Engineer: The target is a tautomerase-like protein from Actinomycetes, possibly one domain of it: MPTITIDTPAPRPARRRAIAVRLTRWFADRGVDPAHVVIRFVDTGADTVFTGAVPVDALVRDADALPFASVTCCVGPDRDEWFRADLADEIAAALRVTEQTPFVHLEFRPTAPSLVYFARRGRLVRADQPGSPQKQGNQNR

The starting nanobody, numbered sequentially along its chain, is: QVQLQESGGGLVQAGGSLRLSCAVSGIIFSLAAMYWYRQAPGKQRELVAIIYVSDSTKYADSAKGRFTISRDNTKNTVYLQMDNLKPEDTAVYYCNAIYNDNGYWGQGTQVTVSS

Modelled complex:
């Protein structure tokens, strides 16, 4: 049950949607239910993220490139190093990380599906419980 | 009950070929991503090949050019064609399915490559 939290200066809404769709499809191709993929953007501004006692926003040199990102990936503990490296590459591509991006940090937090709860018919239930597929529509959920 | 059963392992001379099969029941096979891993004695389990839900594939460096993963959704079976086998390919080979967020493993099949 993957959750990807992206701390970065907020992209425009259309770009956030494109990143979310891309990452959700990447997980679906790997046998994950798209309705169980959570992509969250946290608008992150000046003096919020620090490395080496310096705010990362002070390192930015190209206003048109990705300025910085701090990413947290909650994924199952049974995912191996190959999966994590592959996901890191996909996230970097989706965010358009380049050599001009002065700071990118990505952390994996192994999170068992039994530790993840979703609302179902007004109750929070464990993600590893059997259930009907999510209703399909124009949205990923 | 989800079950994965590997077959096709055995003893083969270096330079030879084997085809492994993994028959899967208890899931909607066409919605599973299928993996082959191997583990030699005293070593960590390592990825060999992947076939995704989209049928696109990916290979570990040690397998590129020699191994081919494929699937037949009408038979609920994933295959690993192993050509030009080397003694370092000697391992237990495991089939792994990721379906509806859950991972499932077979019991493994032994491949032994003699020099």
């Amino acid at each position: 049950m993957p959750t990807i939290t992206i701390d970065t200066p907020a992209p425009r809404p259309a770009r956030r949607r494109a990143i979310a769709v891309r990452l959700t499809r990447w997980f679906a191709d790997r046998g994950v239910d798209p309705a169980h993929v959570v992509i969250r953007f946290v608008d992150t501004g000046a003096d919020t993220v620090f490395t080496g006692a310096v705010p990362v926003d002070a390192l930015v040199r190209d206003a048109d490139a990705l300025p910085f990102a701090s990413v947290t990936c909650c994924v199952g503990p049974d995912r191996d190093e190959w999966f994590r490296a592959d996901l890191a590459d996909e996230i970097a591509a989706a965010l358009r990380v380049t050599e001009q991006t002065p700071f990118v940090h990505l952390e994996f937090r192994p999170t068992a599906p039994s530790l993840v709860y979703f609302a179902r018919r007004g109750r929070l239930v464990r993600a590893d419980q059997p259930g009907s597929p999510q209703k399909q529509g124009n949205q990923n959920r | 009950q989800v079950q994965l059963q590997e077959s096709g392992g055995g003893l083969v001379q270096a330079g030879g070929s084997l085809r492994l099969s993994c028959a899967v029941s208890g899931i909607i096979f066409s919605l599973a991503a299928m993996y082959w891993y191997r583990q030699a004695p005293g070593k960590q389990r390592e990825l060999v090949a992947i076939i995704y839900v989209s049928d696109s594939t990916k290979y570990a460096d040690s397998a590129k050019g020699r191994f081919t993963i494929s699937r037949d959704n009408t038979k609920n079976t994933v295959y690993l064609q192993m050509d030009n086998l080397k003694p370092e390919d000697t391992a237990v080979y495991y089939c792994n399915a990721i379906y509806n967020d859950n991972g499932y493993w077979g019991q493994g099949t032994q491949v032994t490559v003699s020099s």

Analyst: All structures and binding effects here are predictions from a model, not laboratory measurements.

Engineer: What happens with I50W in CDR2 and N100H in CDR3?

Analyst: This candidate is inferior to the starting design by the score. The binder's Ile50 rests against the target's Trp82, whereas Trp50 finds no steady partner, and the binder's Lys58 also leaves Trp82. His100 keeps the backbone hydrogen bond to the target's Gly31. Crowding near Trp82 is the likelier cause, though neither mutation is isolated.

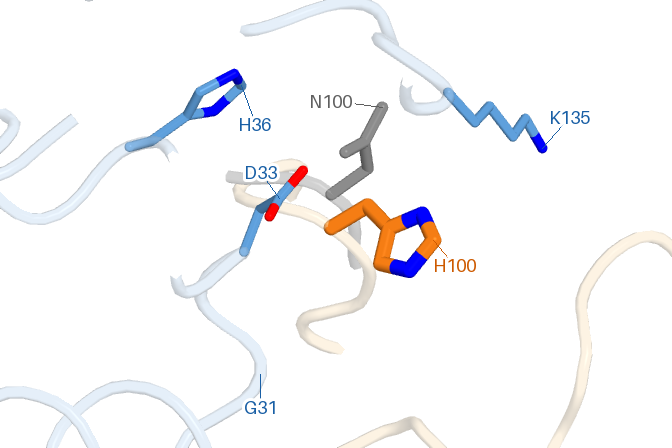
N100H near the target's Gly31, Asp33 and His36, with the old side chain gray, the new one orange and target residues blue. Only one of the repeated predictions is pictured each time, with dashes for its possible hydrogen bonds; the description keeps to bonds found in a majority of the models.

Engineer: And K58W in CDR2, with I98V and Y99I in CDR3?

Analyst: By the score it is far inferior, and the model cannot place it confidently. Lys58 packs against the target's Trp82 and forms a salt bridge with Asp86, which tryptophan cannot do. The binder's Ile98 leans on the target's Gly31, and Tyr99 grazes it. Any of the three mutations could be responsible.

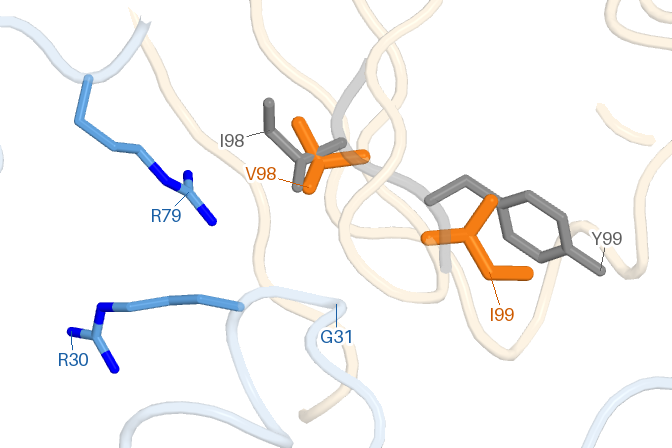
I98V and Y99I with the target's Arg30, Gly31 and Arg79.

Engineer: How about A33T in CDR1 with D101E in CDR3?

Analyst: That pair is far inferior by the score, with no reliable binding arrangement. The binder's Ala33 sits against the target's Arg30, while its Asp101 hydrogen-bonds to the target's Gly31, Asp33 and His36. Both replacements are larger, so either may overfill a close fit.

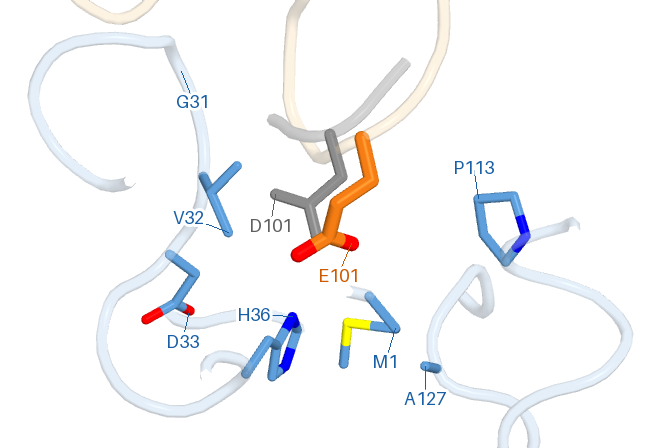
D101E with the target's Gly31, Val32, Asp33 and His36.

Engineer: What does Y52K do in CDR2?

Analyst: It is superior by the score and becomes the running best. Like the tyrosine, Lys52 lies against the target's Asp29 and Arg30. A flexible, positive side chain may suit the acidic Asp29, but no salt bridge appears and Arg30 carries the same charge, so the contacts leave the gain unexplained.

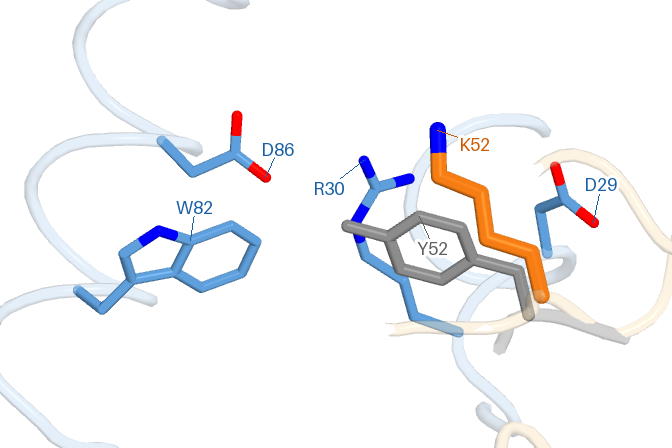
Y52K with the target's Asp29, Arg30, Trp82 and Asp86.

Engineer: On that design, what about S56Y, also in CDR2?

Analyst: The result is far inferior by the score. Ser56 only brushes the target's Asp29, and Tyr56 makes no lasting contact. The binder's Val53 also loses a backbone hydrogen bond to Asp29, suggesting that the large ring disturbs the loop.

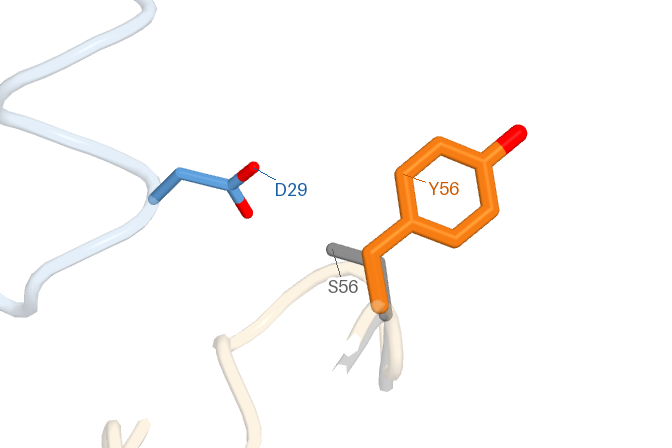
S56Y with the target's Asp29.

Engineer: Suppose we combine V53I in CDR2 with D101S in CDR3.

Analyst: The combination is superior by the score, and both mutations enter the running best. Ile53 retains valine's packing and backbone hydrogen bonds with the target's Asp29. Ser101 gives up packing on the target's Val32 but keeps the hydrogen bonds to His36 and the backbones of Gly31 and Asp33. Removing a negative charge near Asp33 may help, although the credit cannot be divided.

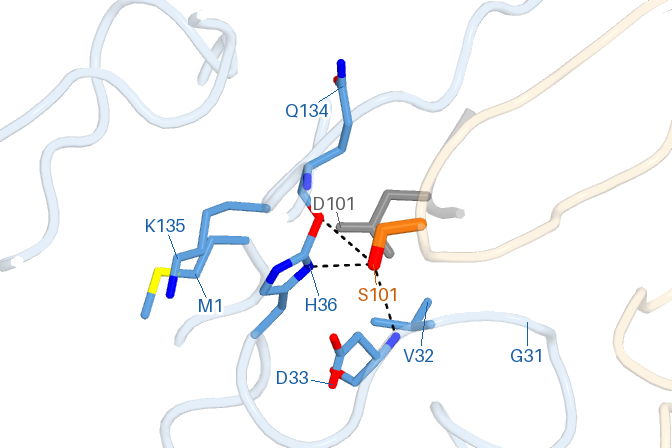
D101S with the target's Gly31, Val32, Asp33 and His36.

Engineer: How do I98E and N102D fare in CDR3?

Analyst: Against the running best, they are inferior by the score. The nanobody shifts, and where Ile98 packs on the target's Gly31, Glu98 merely skims Arg30, Gly31 and Arg79. Position 102 has no steady contact before or after. The binder seems to trade a packing contact for charges that find no partner.

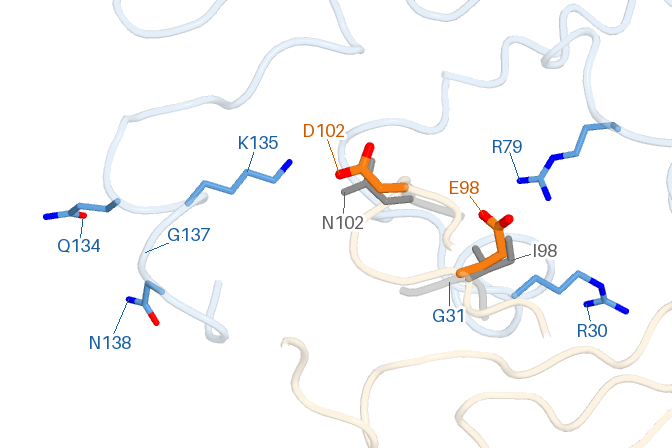
I98E and N102D with the target's Arg30, Gly31, Arg79 and Gln134.

Engineer: What about S56Y on the current running best?

Analyst: It comes out far inferior by the score, this time without a dependable pose. Ser56 still hardly touches the target's Asp29, so its value probably lies in keeping CDR2 in shape.

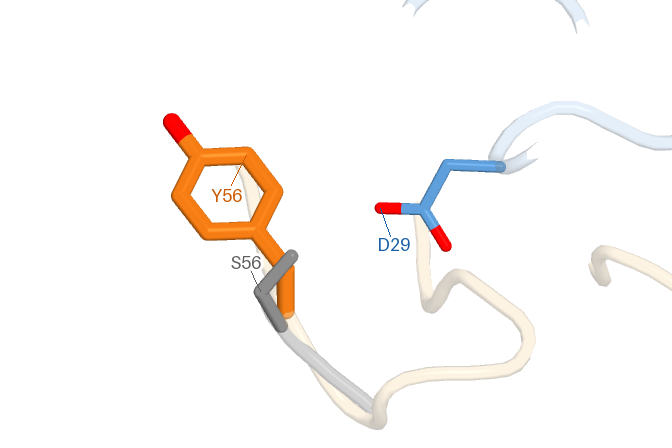
S56Y laid onto the earlier design's pose, with the target's Asp29.

Engineer: And K58N in CDR2, with N96Q and G103K in CDR3?

Analyst: This candidate is about level by the score, so the running best stands. In a shifted pose, Asn58 loses lysine's salt bridge to the target's Asp86 but packs on Trp82, as does the binder's Ile50. Lys103, where glycine has no steady contact, forms a salt bridge with the target's Asp78, though near the positive Arg79. Position 96 stays out of contact. One bridge may offset the other.

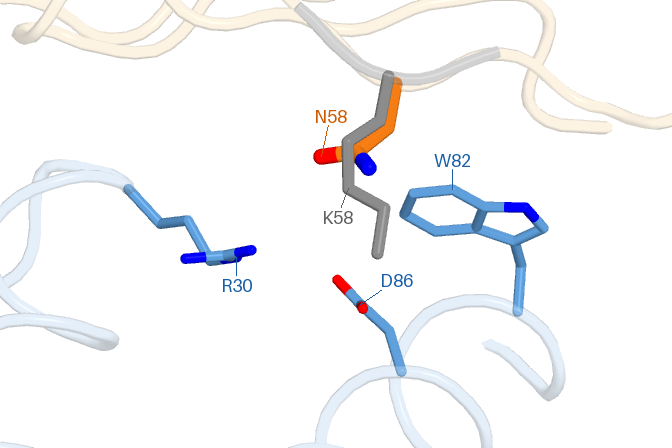
K58N with the target's Arg30, Trp82 and Asp86.

Engineer: What do I98E, N102D and G103R do together?

Analyst: The trio is superior by the score and becomes the running best. Arg103 makes a salt bridge and a backbone hydrogen bond with the target's Asp78, despite nearby Arg79. Glu98 keeps isoleucine's packing on the target's Gly31, adds Arg30 and forms a salt bridge with Arg79. Asp102 has no steady contact. Only G103R separates this from the earlier I98E and N102D candidate, so arginine makes the difference here, perhaps by holding the loop where Glu98 can pair.

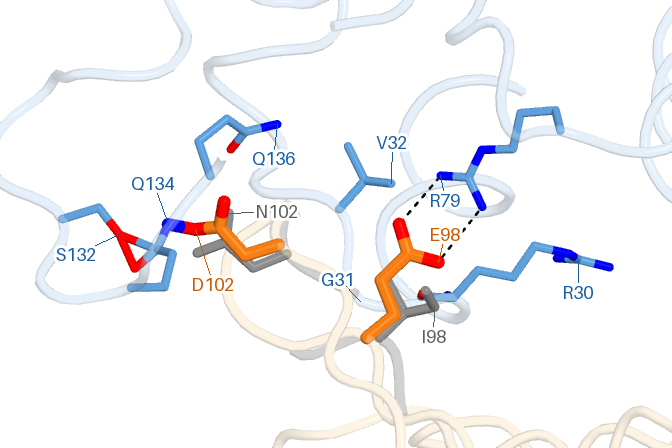
I98E and N102D with the target's Arg30, Gly31, Val32 and Arg79.

Engineer: Back in CDR2, how does I53H compare?

Analyst: It is far inferior by the score, and no convincing complex emerges. Ile53 lies against the target's Asp29 and hydrogen-bonds to it through the backbone. Valine does likewise, so a branched hydrophobic side chain may seat this backbone better than a polar ring.

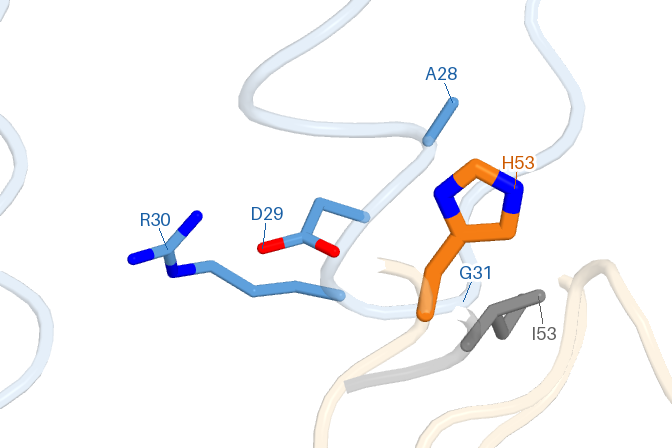
I53H with the target's Ala28, Asp29, Arg30 and Gly31.

Engineer: And S54N, next door?

Analyst: By the score, that mutation is inferior. Ser54 hydrogen-bonds to the target's Asp29 through both backbone and side chain, while Asn54 scarcely touches it. The binder's Ile53 loses a bond to Asp29 too, and a new one from framework Leu47 to the target's Asp80 apparently does not compensate. The short hydroxyl side chain seems to fit better.

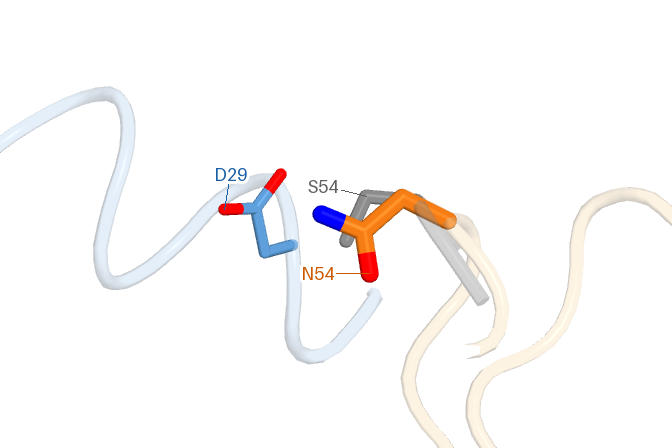
S54N with the target's Asp29.

Engineer: What if the mutation is I53E?

Analyst: The candidate is far inferior by the score, with its placement uncertain. Glutamate would put a negative charge where isoleucine packs on the target's Asp29. Repulsion is plausible, but histidine also fares badly, so losing the branched hydrophobic shape may matter too.

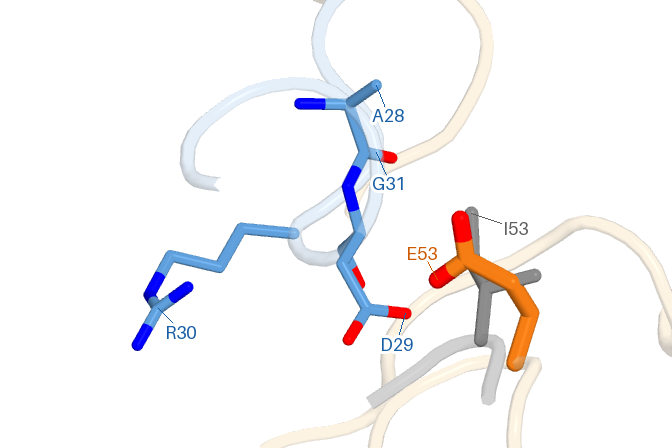
I53E laid onto the earlier design's pose, with the target's Ala28, Asp29, Arg30 and Gly31.

Engineer: How about I50W with K58S, both in CDR2?

Analyst: Together they are far inferior by the score. Trp50 loses isoleucine's packing on the target's Trp82 and only grazes Arg30 and Asp86. Ser58 keeps neither lysine's packing on Trp82 and Asp86 nor its salt bridge. The nanobody moves, and its Ile53 loses a hydrogen bond to the target's Asp29. Giving up both holds on Trp82 probably unseats the loop.

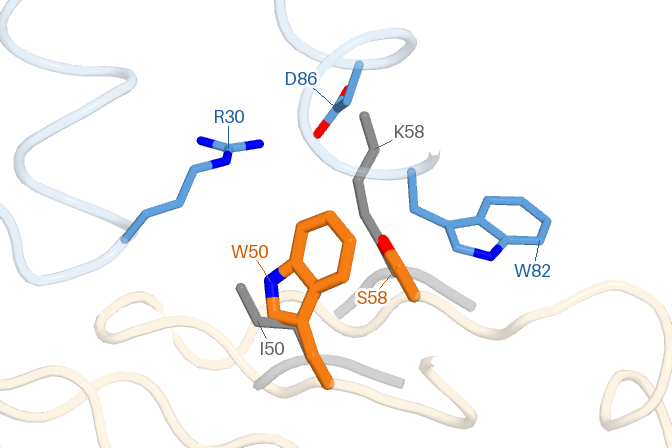
K58S and I50W with the target's Arg30, Trp82 and Asp86.

Engineer: What comes of Y59R in CDR2 and S101I in CDR3?

Analyst: This pairing is far inferior by the score and yields no trustworthy pose. The binder's Tyr59 only lightly touches the target's Trp82. Ser101 hydrogen-bonds to the target's Gly31, Asp33 and His36, and isoleucine has no polar group on its side chain. That could explain the drop, but Y59R may contribute.

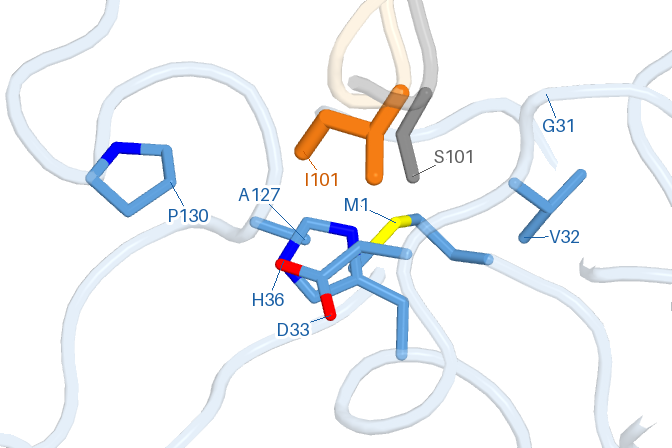
S101I laid onto the earlier design's pose, with the target's Gly31, Val32, Asp33 and His36.

Engineer: And K52Y with S101D, restoring two starting residues?

Analyst: Compared with the running best, that is far inferior by the score. Tyr52 packs on the target's Arg30 but loses lysine's contact with Asp29. Asp101 keeps the hydrogen bonds and adds packing on the target's Val32 and His36, yet sits near the like-charged Asp33. The binder's Glu98 also leaves Gly31, and its Arg103 loses the bridge to Asp78. The disturbance seems to spread along CDR3, though neither mutation can be singled out.

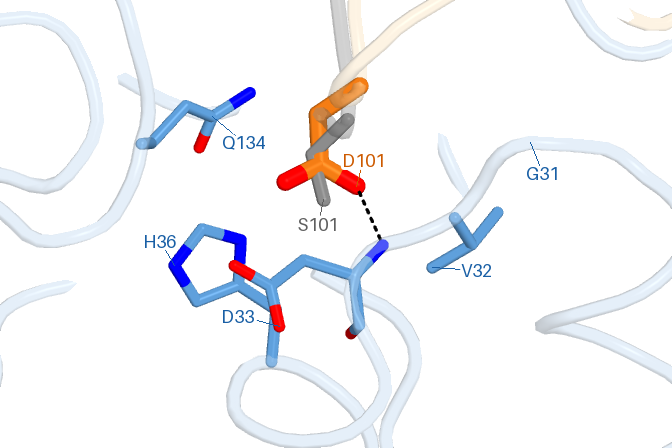
S101D with the target's Gly31, Val32, Asp33 and His36.

Engineer: Which design is best overall?

Analyst: The one carrying Y52K, V53I, I98E, D101S, N102D and G103R. It is far superior to the start by the score, with a confidently predicted interface. Its sequence is: QVQLQESGGGLVQAGGSLRLSCAVSGIIFSLAAMYWYRQAPGKQRELVAIIKISDSTKYADSAKGRFTISRDNTKNTVYLQMDNLKPEDTAVYYCNAEYNSDRYWGQGTQVTVSS

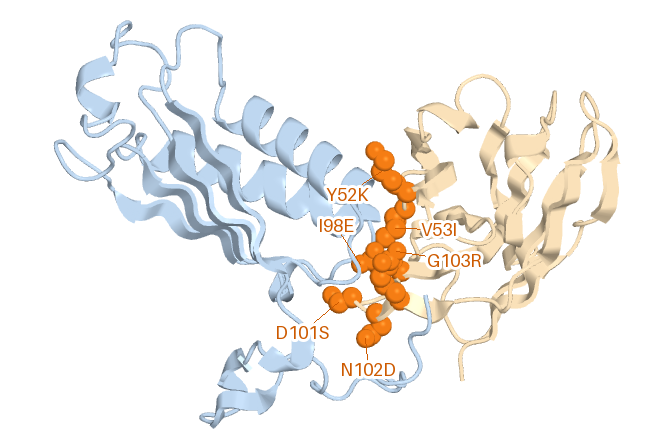
The whole final complex, with the target pale blue, the binder pale orange and side chains that differ from the start as orange spheres.

Engineer: What does this target want from a binder?

Analyst: The predictions favor a close grip on the target's Asp29, Arg30 and Gly31. In the binder, that means small Ala33, lysine over tyrosine at 52, a branched hydrophobic residue at 53 and serine at 54. The backbones of positions 100 and 101 bond to Gly31, and a small, neutral, polar residue at 101 appears to suit the target's Asp33 and His36.

Alongside, the binder's Leu47, Ile50 and Lys58 cover the target's Trp82, with Lys58 also pairing with Asp86. Glu98 and Arg103 complement the target's Arg79 and Asp78, and are favored as a set with Asp102.

The predictions argue against tyrosine at 56, histidine or glutamate at 53, asparagine at 54, and the acidic pair at 98 and 102 without Arg103. Tryptophan at 50 or 58 and glutamate or isoleucine at 101 also look unfavorable, though they appear only alongside other mutations.